# Nanobody mutations against a PIN domain-containing protein

The nanobody covered a largely helical face of its target, a PIN domain-containing protein. A proline and two phenylalanines formed a hydrophobic patch there, bordered by loops and charged side chains. All structures and binding outcomes below were predictions about the interface, and none was tested by experiment.

Target sequence: MHSIVLDTSVIVGALRSGQGAGNALLREVAQGNLELLATPALFFEYEEVLKRAEHRIVTAMSEDAVDRFLAALASACRPVEIRYRWRPQLPDANDEMLLEAAVNGQADALVTYNLKHFRTASVRFGLRVMQPGTFLMEMRDG

Starting nanobody: QVQLQESGGGLVQPGGSLRLSCAASGTTISNNLVGWYRQAPGKERELVASIWGPRVTDYAESVEGRFTISRDNVKNTLYLQMNSLKPEDTAMYYCRDMFRRSWGQGTQVTVSS

Structure prediction before any mutation:
Amino acid sequence: MHSIVLDTSVIVGALRSGQGAGNALLREVAQGNLELLATPALFFEYEEVLKRAEHRIVTAMSEDAVDRFLAALASACRPVEIRYRWRPQLPDANDEMLLEAAVNGQADALVTYNLKHFRTASVRFGLRVMQPGTFLMEMRDG
Amino acid sequence: QVQLQESGGGLVQPGGSLRLSCAASGTTISNNLVGWYRQAPGKERELVASIWGPRVTDYAESVEGRFTISRDNVKNTLYLQMNSLKPEDTAMYYCRDMFRRSWGQGTQVTVSS
């Protein structure tokens, strides 16, 4: 079974549009066909971002709907313990959290739209960094 | 109705210890993601310790090695053992479950130098 870390922006996009690849990935996680990895800190970041008014407007979700979504997501998620720390590799602390979760969890891919942010780290850690549509097609072909 | 009740705060001298408790009612805090936040005057709330499932823990760098989070599923209670307390640990401490919509009243920890 494949395992991934999701950038927070992918989750926001998935909740905006039921027809996108991000939403399809969330459905695969819910069905038990795809394993979502997160550290505790990353998951609390999901909550903080999804509850911002700007994001709740575009997803049309109340805070209560966000809580129900996060409860379901957490139950389907594999928690990742941080066993390896290193000096920060990336200027954005949120990107660093994604990298930590992916490397410590031995994820098959980090899924994000911000491929350029991870170019050097991808090579250094041997981490696959892919957009949602690319990963979805690869998962279905393999 | 889900409620989380923080307790165990108090006034302590630097180097001292406190054990905070978070009792849950109306739900079980079993294998969910739960944690402790703190908020000092004039600062934003910060996550200081969390536990997910039976053993996945995480700590803020400022408290690592000094604080220990644990959960007693029989008592449905989350704990934060705070050792080697410093004046900068002075804050209102809150526990949080992912299913909780609002913050409780918290428990005050004051480390007086």

Residues were numbered sequentially along each chain, without an antibody numbering scheme. In the starting design, the first baseline, binder L33, W52 and M98 gathered around target P40, F43 and F44, while framework residues Y37 and L47 also lay against F44. At the rim, binder D58, R96 and R101 formed salt bridges with target R85, E47 and D64, respectively.

## 1. W52E+Y59E

The CDR2 mutant W52E+Y59E had far lower predicted affinity than the baseline. Binder W52 had lain among target A38, T39, P40, F43, A74, C77 and P79, whereas Y59 only grazed target R85. The mutant could not be placed reliably. Putting a carboxylate into the tryptophan's mostly nonpolar site was the likelier problem, although the mutations were not separated.

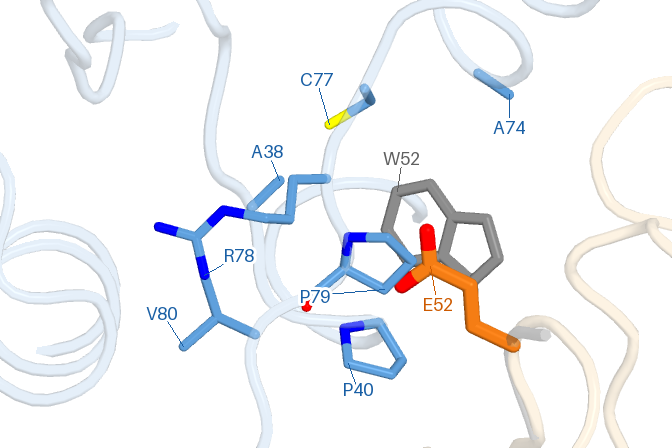
W52E laid onto the baseline pose near target A38, P40, A74 and P79, with the old side chain gray, the new one orange and target residues blue. In every panel, a dashed line is a polar contact in that particular model; only those that persist from model to model count as bonds in the text.

## 2. V56F+F99Y

V56F+F99Y was expected to be a much weaker binder. V56 in CDR2 had rested against target P40, P79 and E81, and F99 in CDR3 against target A71. No dependable complex emerged. Phenylalanine may have been too bulky for the valine's place, but the added tyrosine hydroxyl could also have contributed.

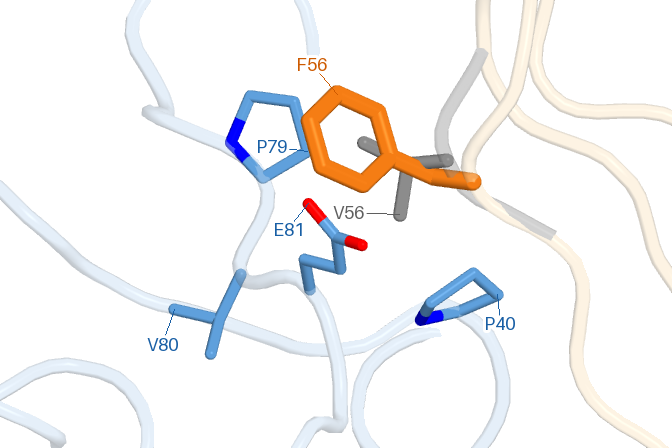
V56F beside target P40, P79, V80 and E81.

## 3. T28I+P54E+F99K

With T28I+P54E+F99K, predicted affinity was essentially unchanged, and the baseline was kept. Binder positions 28 in CDR1 and 54 in CDR2 made no lasting contact before or after. K99 gave up the phenylalanine's contact with target A71 and found no replacement, suggesting that this ring contributed little.

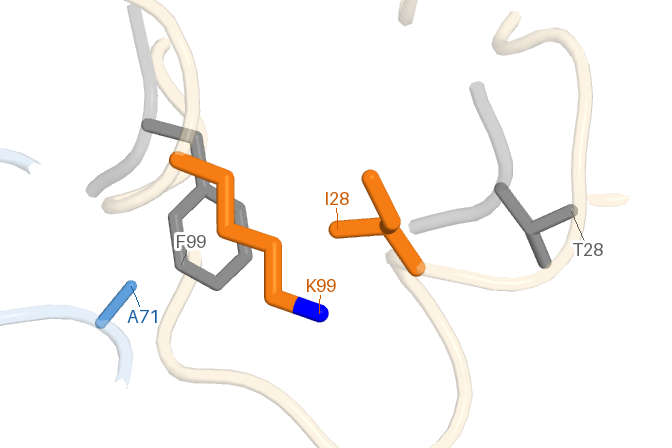
F99K and T28I, shown with target A71.

## 4. W52I+D58N

Predicted affinity fell sharply for W52I+D58N. Binder D58 had touched target P40 and paired with R85, while W52 spanned the site between target P40, A74 and P79. The new binding mode was uncertain. Isoleucine, though hydrophobic, lacks the indole's broad face, and asparagine cannot form a salt bridge, so either loss could have mattered.

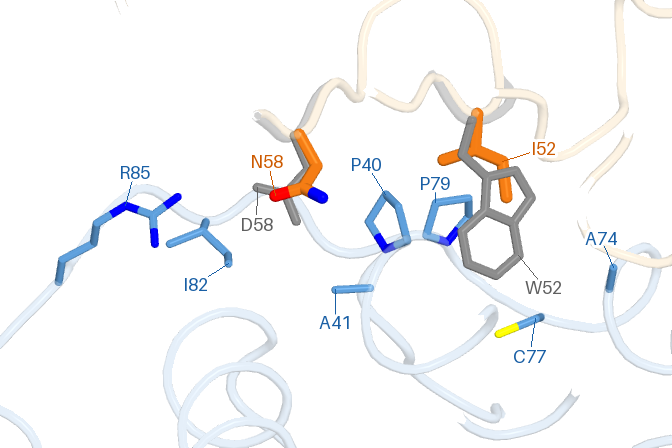
W52I+D58N laid onto the baseline pose, with target P40, A74, P79 and R85.

## 5. S50K+R101S

S50K+R101S also gave a much weaker predicted binder, with no trustworthy pose. S50 in CDR2 had sat against target F44, and R101 in CDR3 had paired with target D64. A long, charged lysine may have fitted poorly beside the aromatic ring, while serine at 101 could not preserve the ion pair.

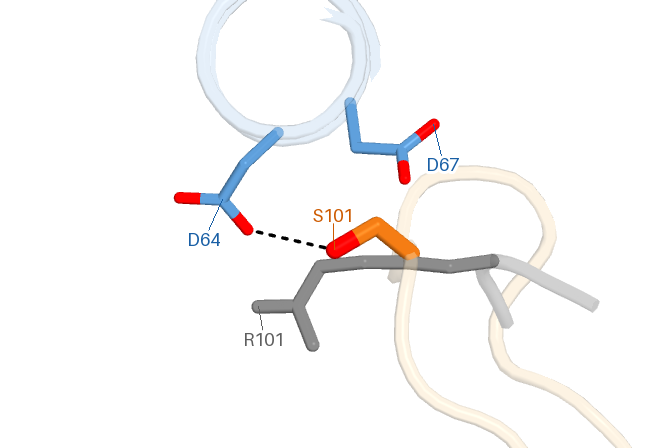
R101S near target D64 and D67.

## 6. D58N+Y59L

D58N+Y59L raised predicted affinity and became the baseline. Binder N58 lost the salt bridge to target R85 but kept P40, reached I82 and hydrogen-bonded to the backbone of V80 and I82. Binder L59 made a backbone hydrogen bond to target R85, which the tyrosine had only brushed. Elsewhere, binder L47, S50 and E61 gained contacts with target A41, P40 and R85, respectively, while M98 lost target F44 and E47.

An amide can both donate and accept hydrogen bonds, which plausibly suited this loop's backbone. Credit remained shared, but the result pointed to W52I as the main liability in mutant 4.

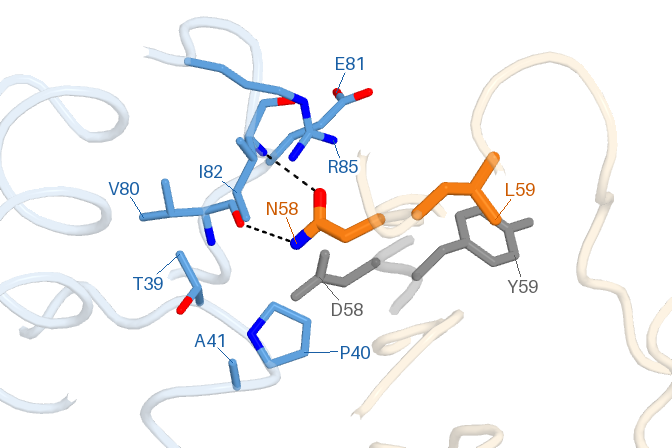
D58N+Y59L with target P40, V80, I82 and R85.

## 7. W52F+F99W+R101K

W52F+F99W+R101K was predicted to bind far more weakly than the new baseline. There, binder W52 held its original site, F99 touched target D67 and A71, and R101 paired with target E63, D64 and D67. The mutant's contacts could not be assigned. Each mutation preserved chemical class, so ring size or the shape of the charged group may have mattered.

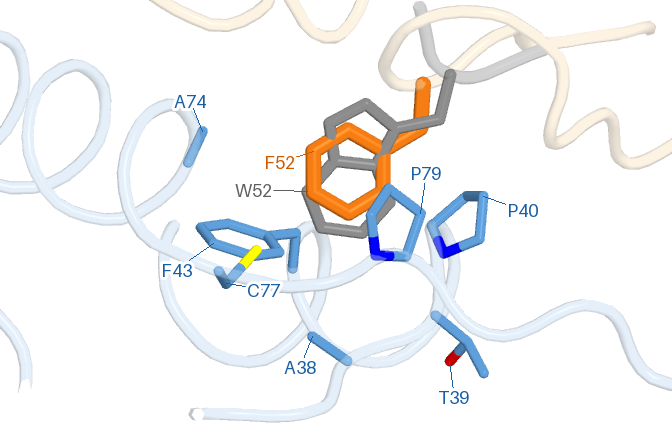
W52F among target A38, P40, F43, A74 and P79.

## 8. W52G+M98W

For W52G+M98W, predicted affinity was much lower, and no reliable arrangement was found. M98 in CDR3 had contacted target F43, A71 and A74, next to the site of binder W52. Glycine removed that tryptophan's entire side chain, and a new tryptophan at 98 evidently did not compensate.

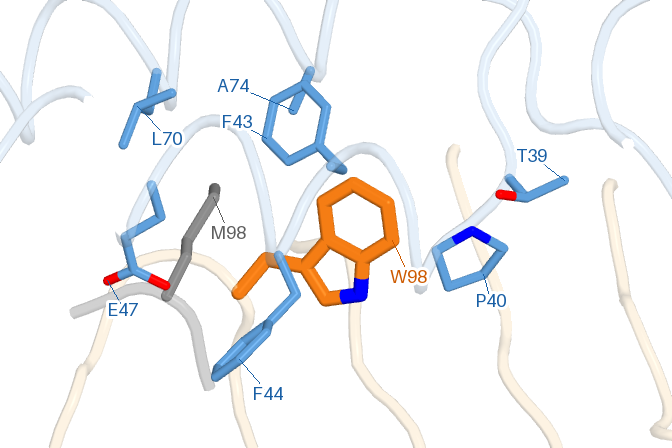
M98W near target F43, F44, L70 and A74.

## 9. L33P+N58H+R96K

L33P+N58H+R96K produced a large drop in predicted affinity and left the pose unresolved. L33 in CDR1 had covered target P40, F43 and F44, N58 had bonded to the target backbone, and R96 in CDR3 had engaged target F44 and E47. Proline could have distorted CDR1, while histidine and lysine might have missed the earlier polar geometry.

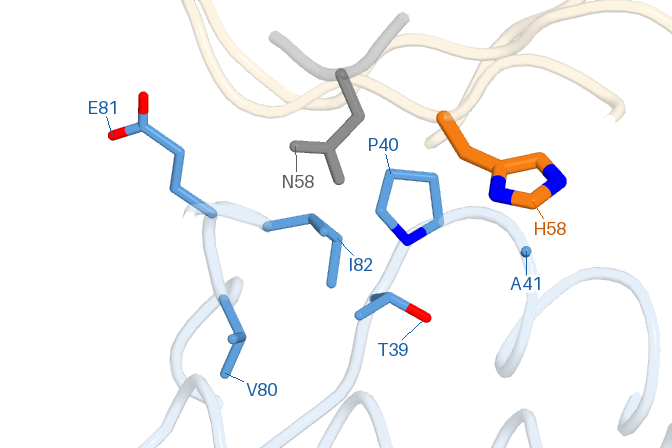
N58H beside target P40, V80 and I82.

## 10. G35L+V56F

G35L+V56F was expected to bind much more weakly. G35 in CDR1 had skimmed target F44, and V56 had lain against target P79 and E81. Both mutations added bulk, so crowding was plausible, though no reliable structure showed it. V56F had now appeared in two unfavorable mutants, but never alone.

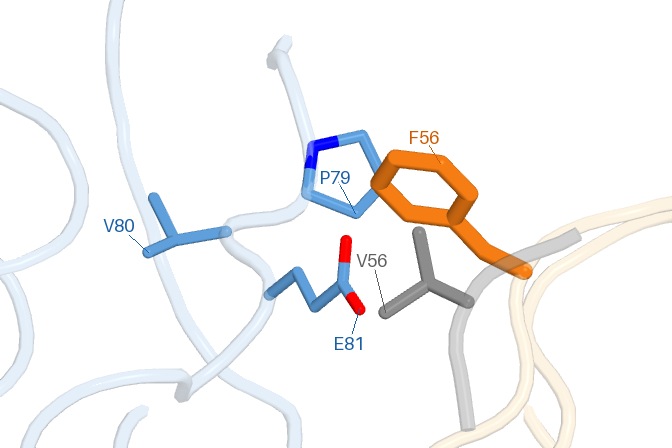
V56F with target P79, V80 and E81.

## 11. L33I+F99E

L33I+F99E lowered predicted affinity greatly, leaving no credible pose. Binder L33 had covered the hydrophobic patch, and F99 had touched target D67 and A71. Isoleucine branches closer to the backbone and may have fitted the patch poorly, while glutamate may have been repelled by target D67.

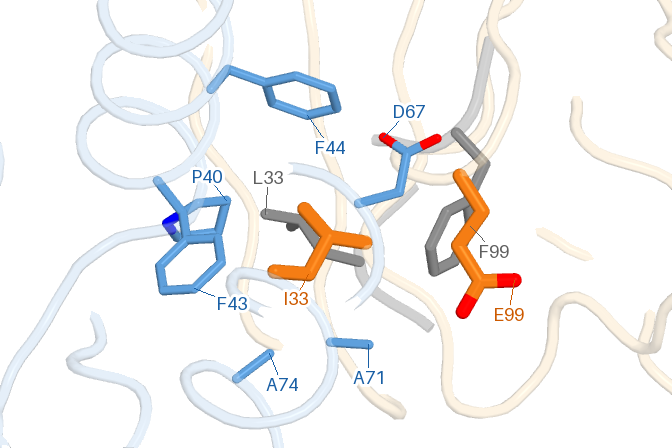
L33I+F99E with target P40, F43, F44, D67 and A71.

## 12. T28S+F99N

T28S+F99N was expected to be a far stronger binder and was carried forward as the baseline. Binder position 28 still made no steady contact. N99 exchanged the phenylalanine's contacts with target D67 and A71 for packing against A74 and a hydrogen bond to S75.

The pose also shifted. Binder R96 gained a salt bridge to target D67, S50 regained target F44, and V56 reached target V80. Binder L33 and S50 left target P40, and L47 left target A41. A small amide pairing with a helix serine offered a plausible explanation, although an indirect effect of T28S was not excluded.

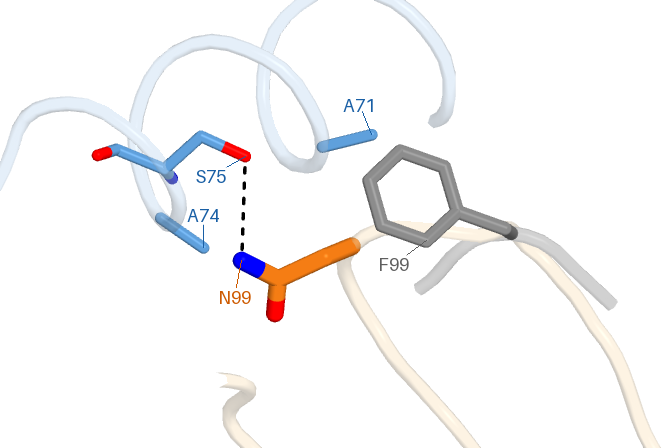
F99N near target A71, A74 and S75, with the old binder laid onto the new pose.

## 13. S50G+R96Y

S50G+R96Y had far lower predicted affinity than this baseline. Binder G50 retained only a glancing contact with target F44. Y96 lost the arginine's salt bridges to target E47 and D67 and scarcely reached D67. Binder Y37 gained a hydrogen bond to target E47, and N58 a contact with target A41, but these apparently could not offset the lost charge pairing and packing.

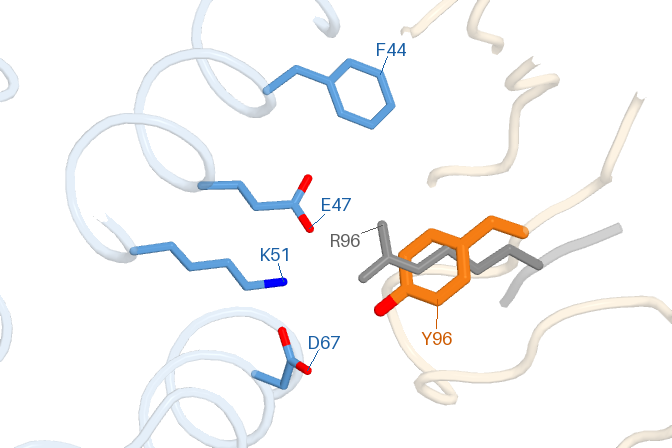
R96Y among target F44, E47, K51 and D67.

## 14. S50L+M98S+R101E

With S50L+M98S+R101E, predicted binding was much weaker and the complex poorly defined. Binder S50 had touched target F44, M98 had covered target F43 and F44, and R101 had paired with target D64 while lying along D67, R68 and A71. Crowding at 50, lost hydrophobic cover at 98 and an acid facing the target's aspartates were all possible causes.

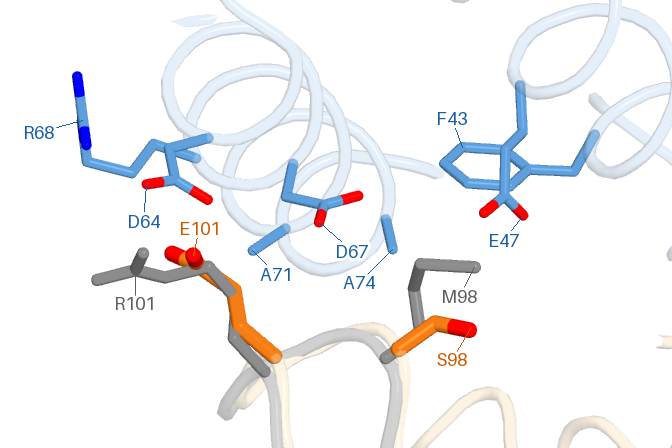
R101E and M98S with target F43, D64, D67 and R68.

## 15. S30K+P54E+M98I

S30K+P54E+M98I had higher predicted affinity and replaced the baseline. Binder positions 30 in CDR1 and 54 in CDR2 had no persistent target contact in either design. I98 touched target F43 and F44, as methionine had. The less flexible isoleucine might have suited those rings, but the contacts did not explain the gain.

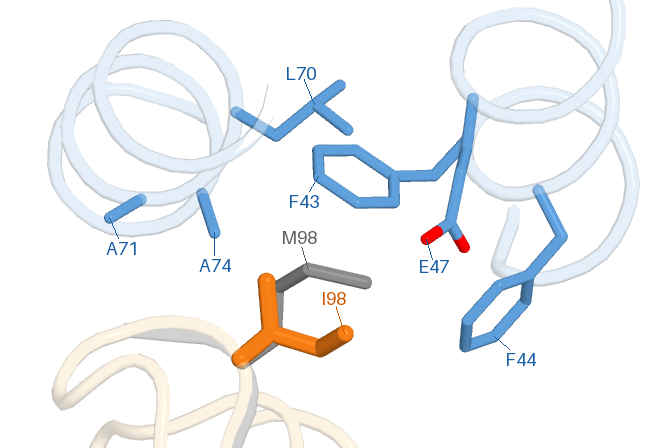
M98I near target F43, F44, L70 and A74.

## 16. S50I+V56Q+I98D

S50I+V56Q+I98D was expected to be a much weaker binder, and its position on the target was unclear. Binder S50 and I98 had faced the aromatic patch, while V56 had contacted target P40, P79, V80 and E81. Burying aspartate against phenylalanines was probably costly, though the larger residues at 50 and 56 could have shared responsibility.

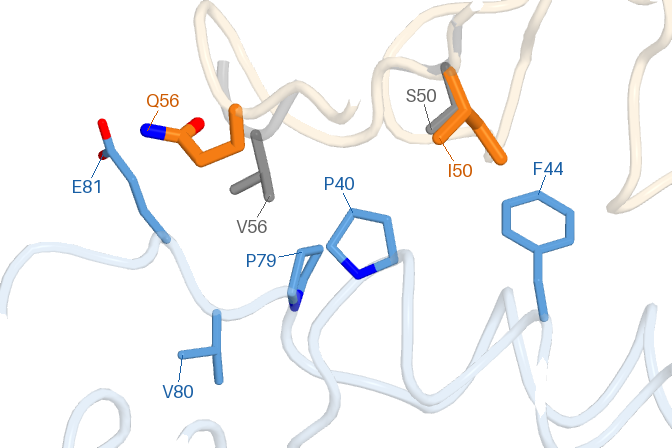
V56Q and S50I laid onto the baseline pose, with target P40, F44, P79 and E81.

## Final design and target preferences

Mutant 15 was the best design, with far higher predicted affinity than the start and a confidently modelled interface. It carried T28S+S30K+P54E+D58N+Y59L+M98I+F99N.

Final nanobody: QVQLQESGGGLVQPGGSLRLSCAASGTSIKNNLVGWYRQAPGKERELVASIWGERVTNLAESVEGRFTISRDNVKNTLYLQMNSLKPEDTAMYYCRDINRRSWGQGTQVTVSS

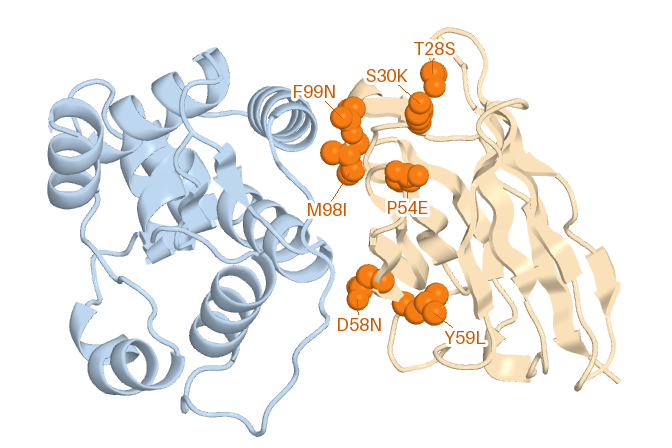
The final complex, with the target pale blue, the binder pale orange and side chains that differ from the start as orange spheres.

The predictions favored a hydrophobic center on the binder: tryptophan at 52 between target P40, A74 and P79, leucine at 33 and isoleucine at 98 over target F43 and F44, a small serine at 50 and a compact valine at 56. Around it, they favored arginines at 96 and 101 facing target E47, D67 and D64, and asparagine at 99 bonding to target S75. Asparagine at 58 was favored together with leucine at 59, although its backbone hydrogen bonds did not persist in the final model.

The predictions argued against replacing W52, enlarging 50 or 56, putting charge against the aromatic patch, or removing those arginines. Because every mutant combined mutations, these preferences for individual positions remained inferences.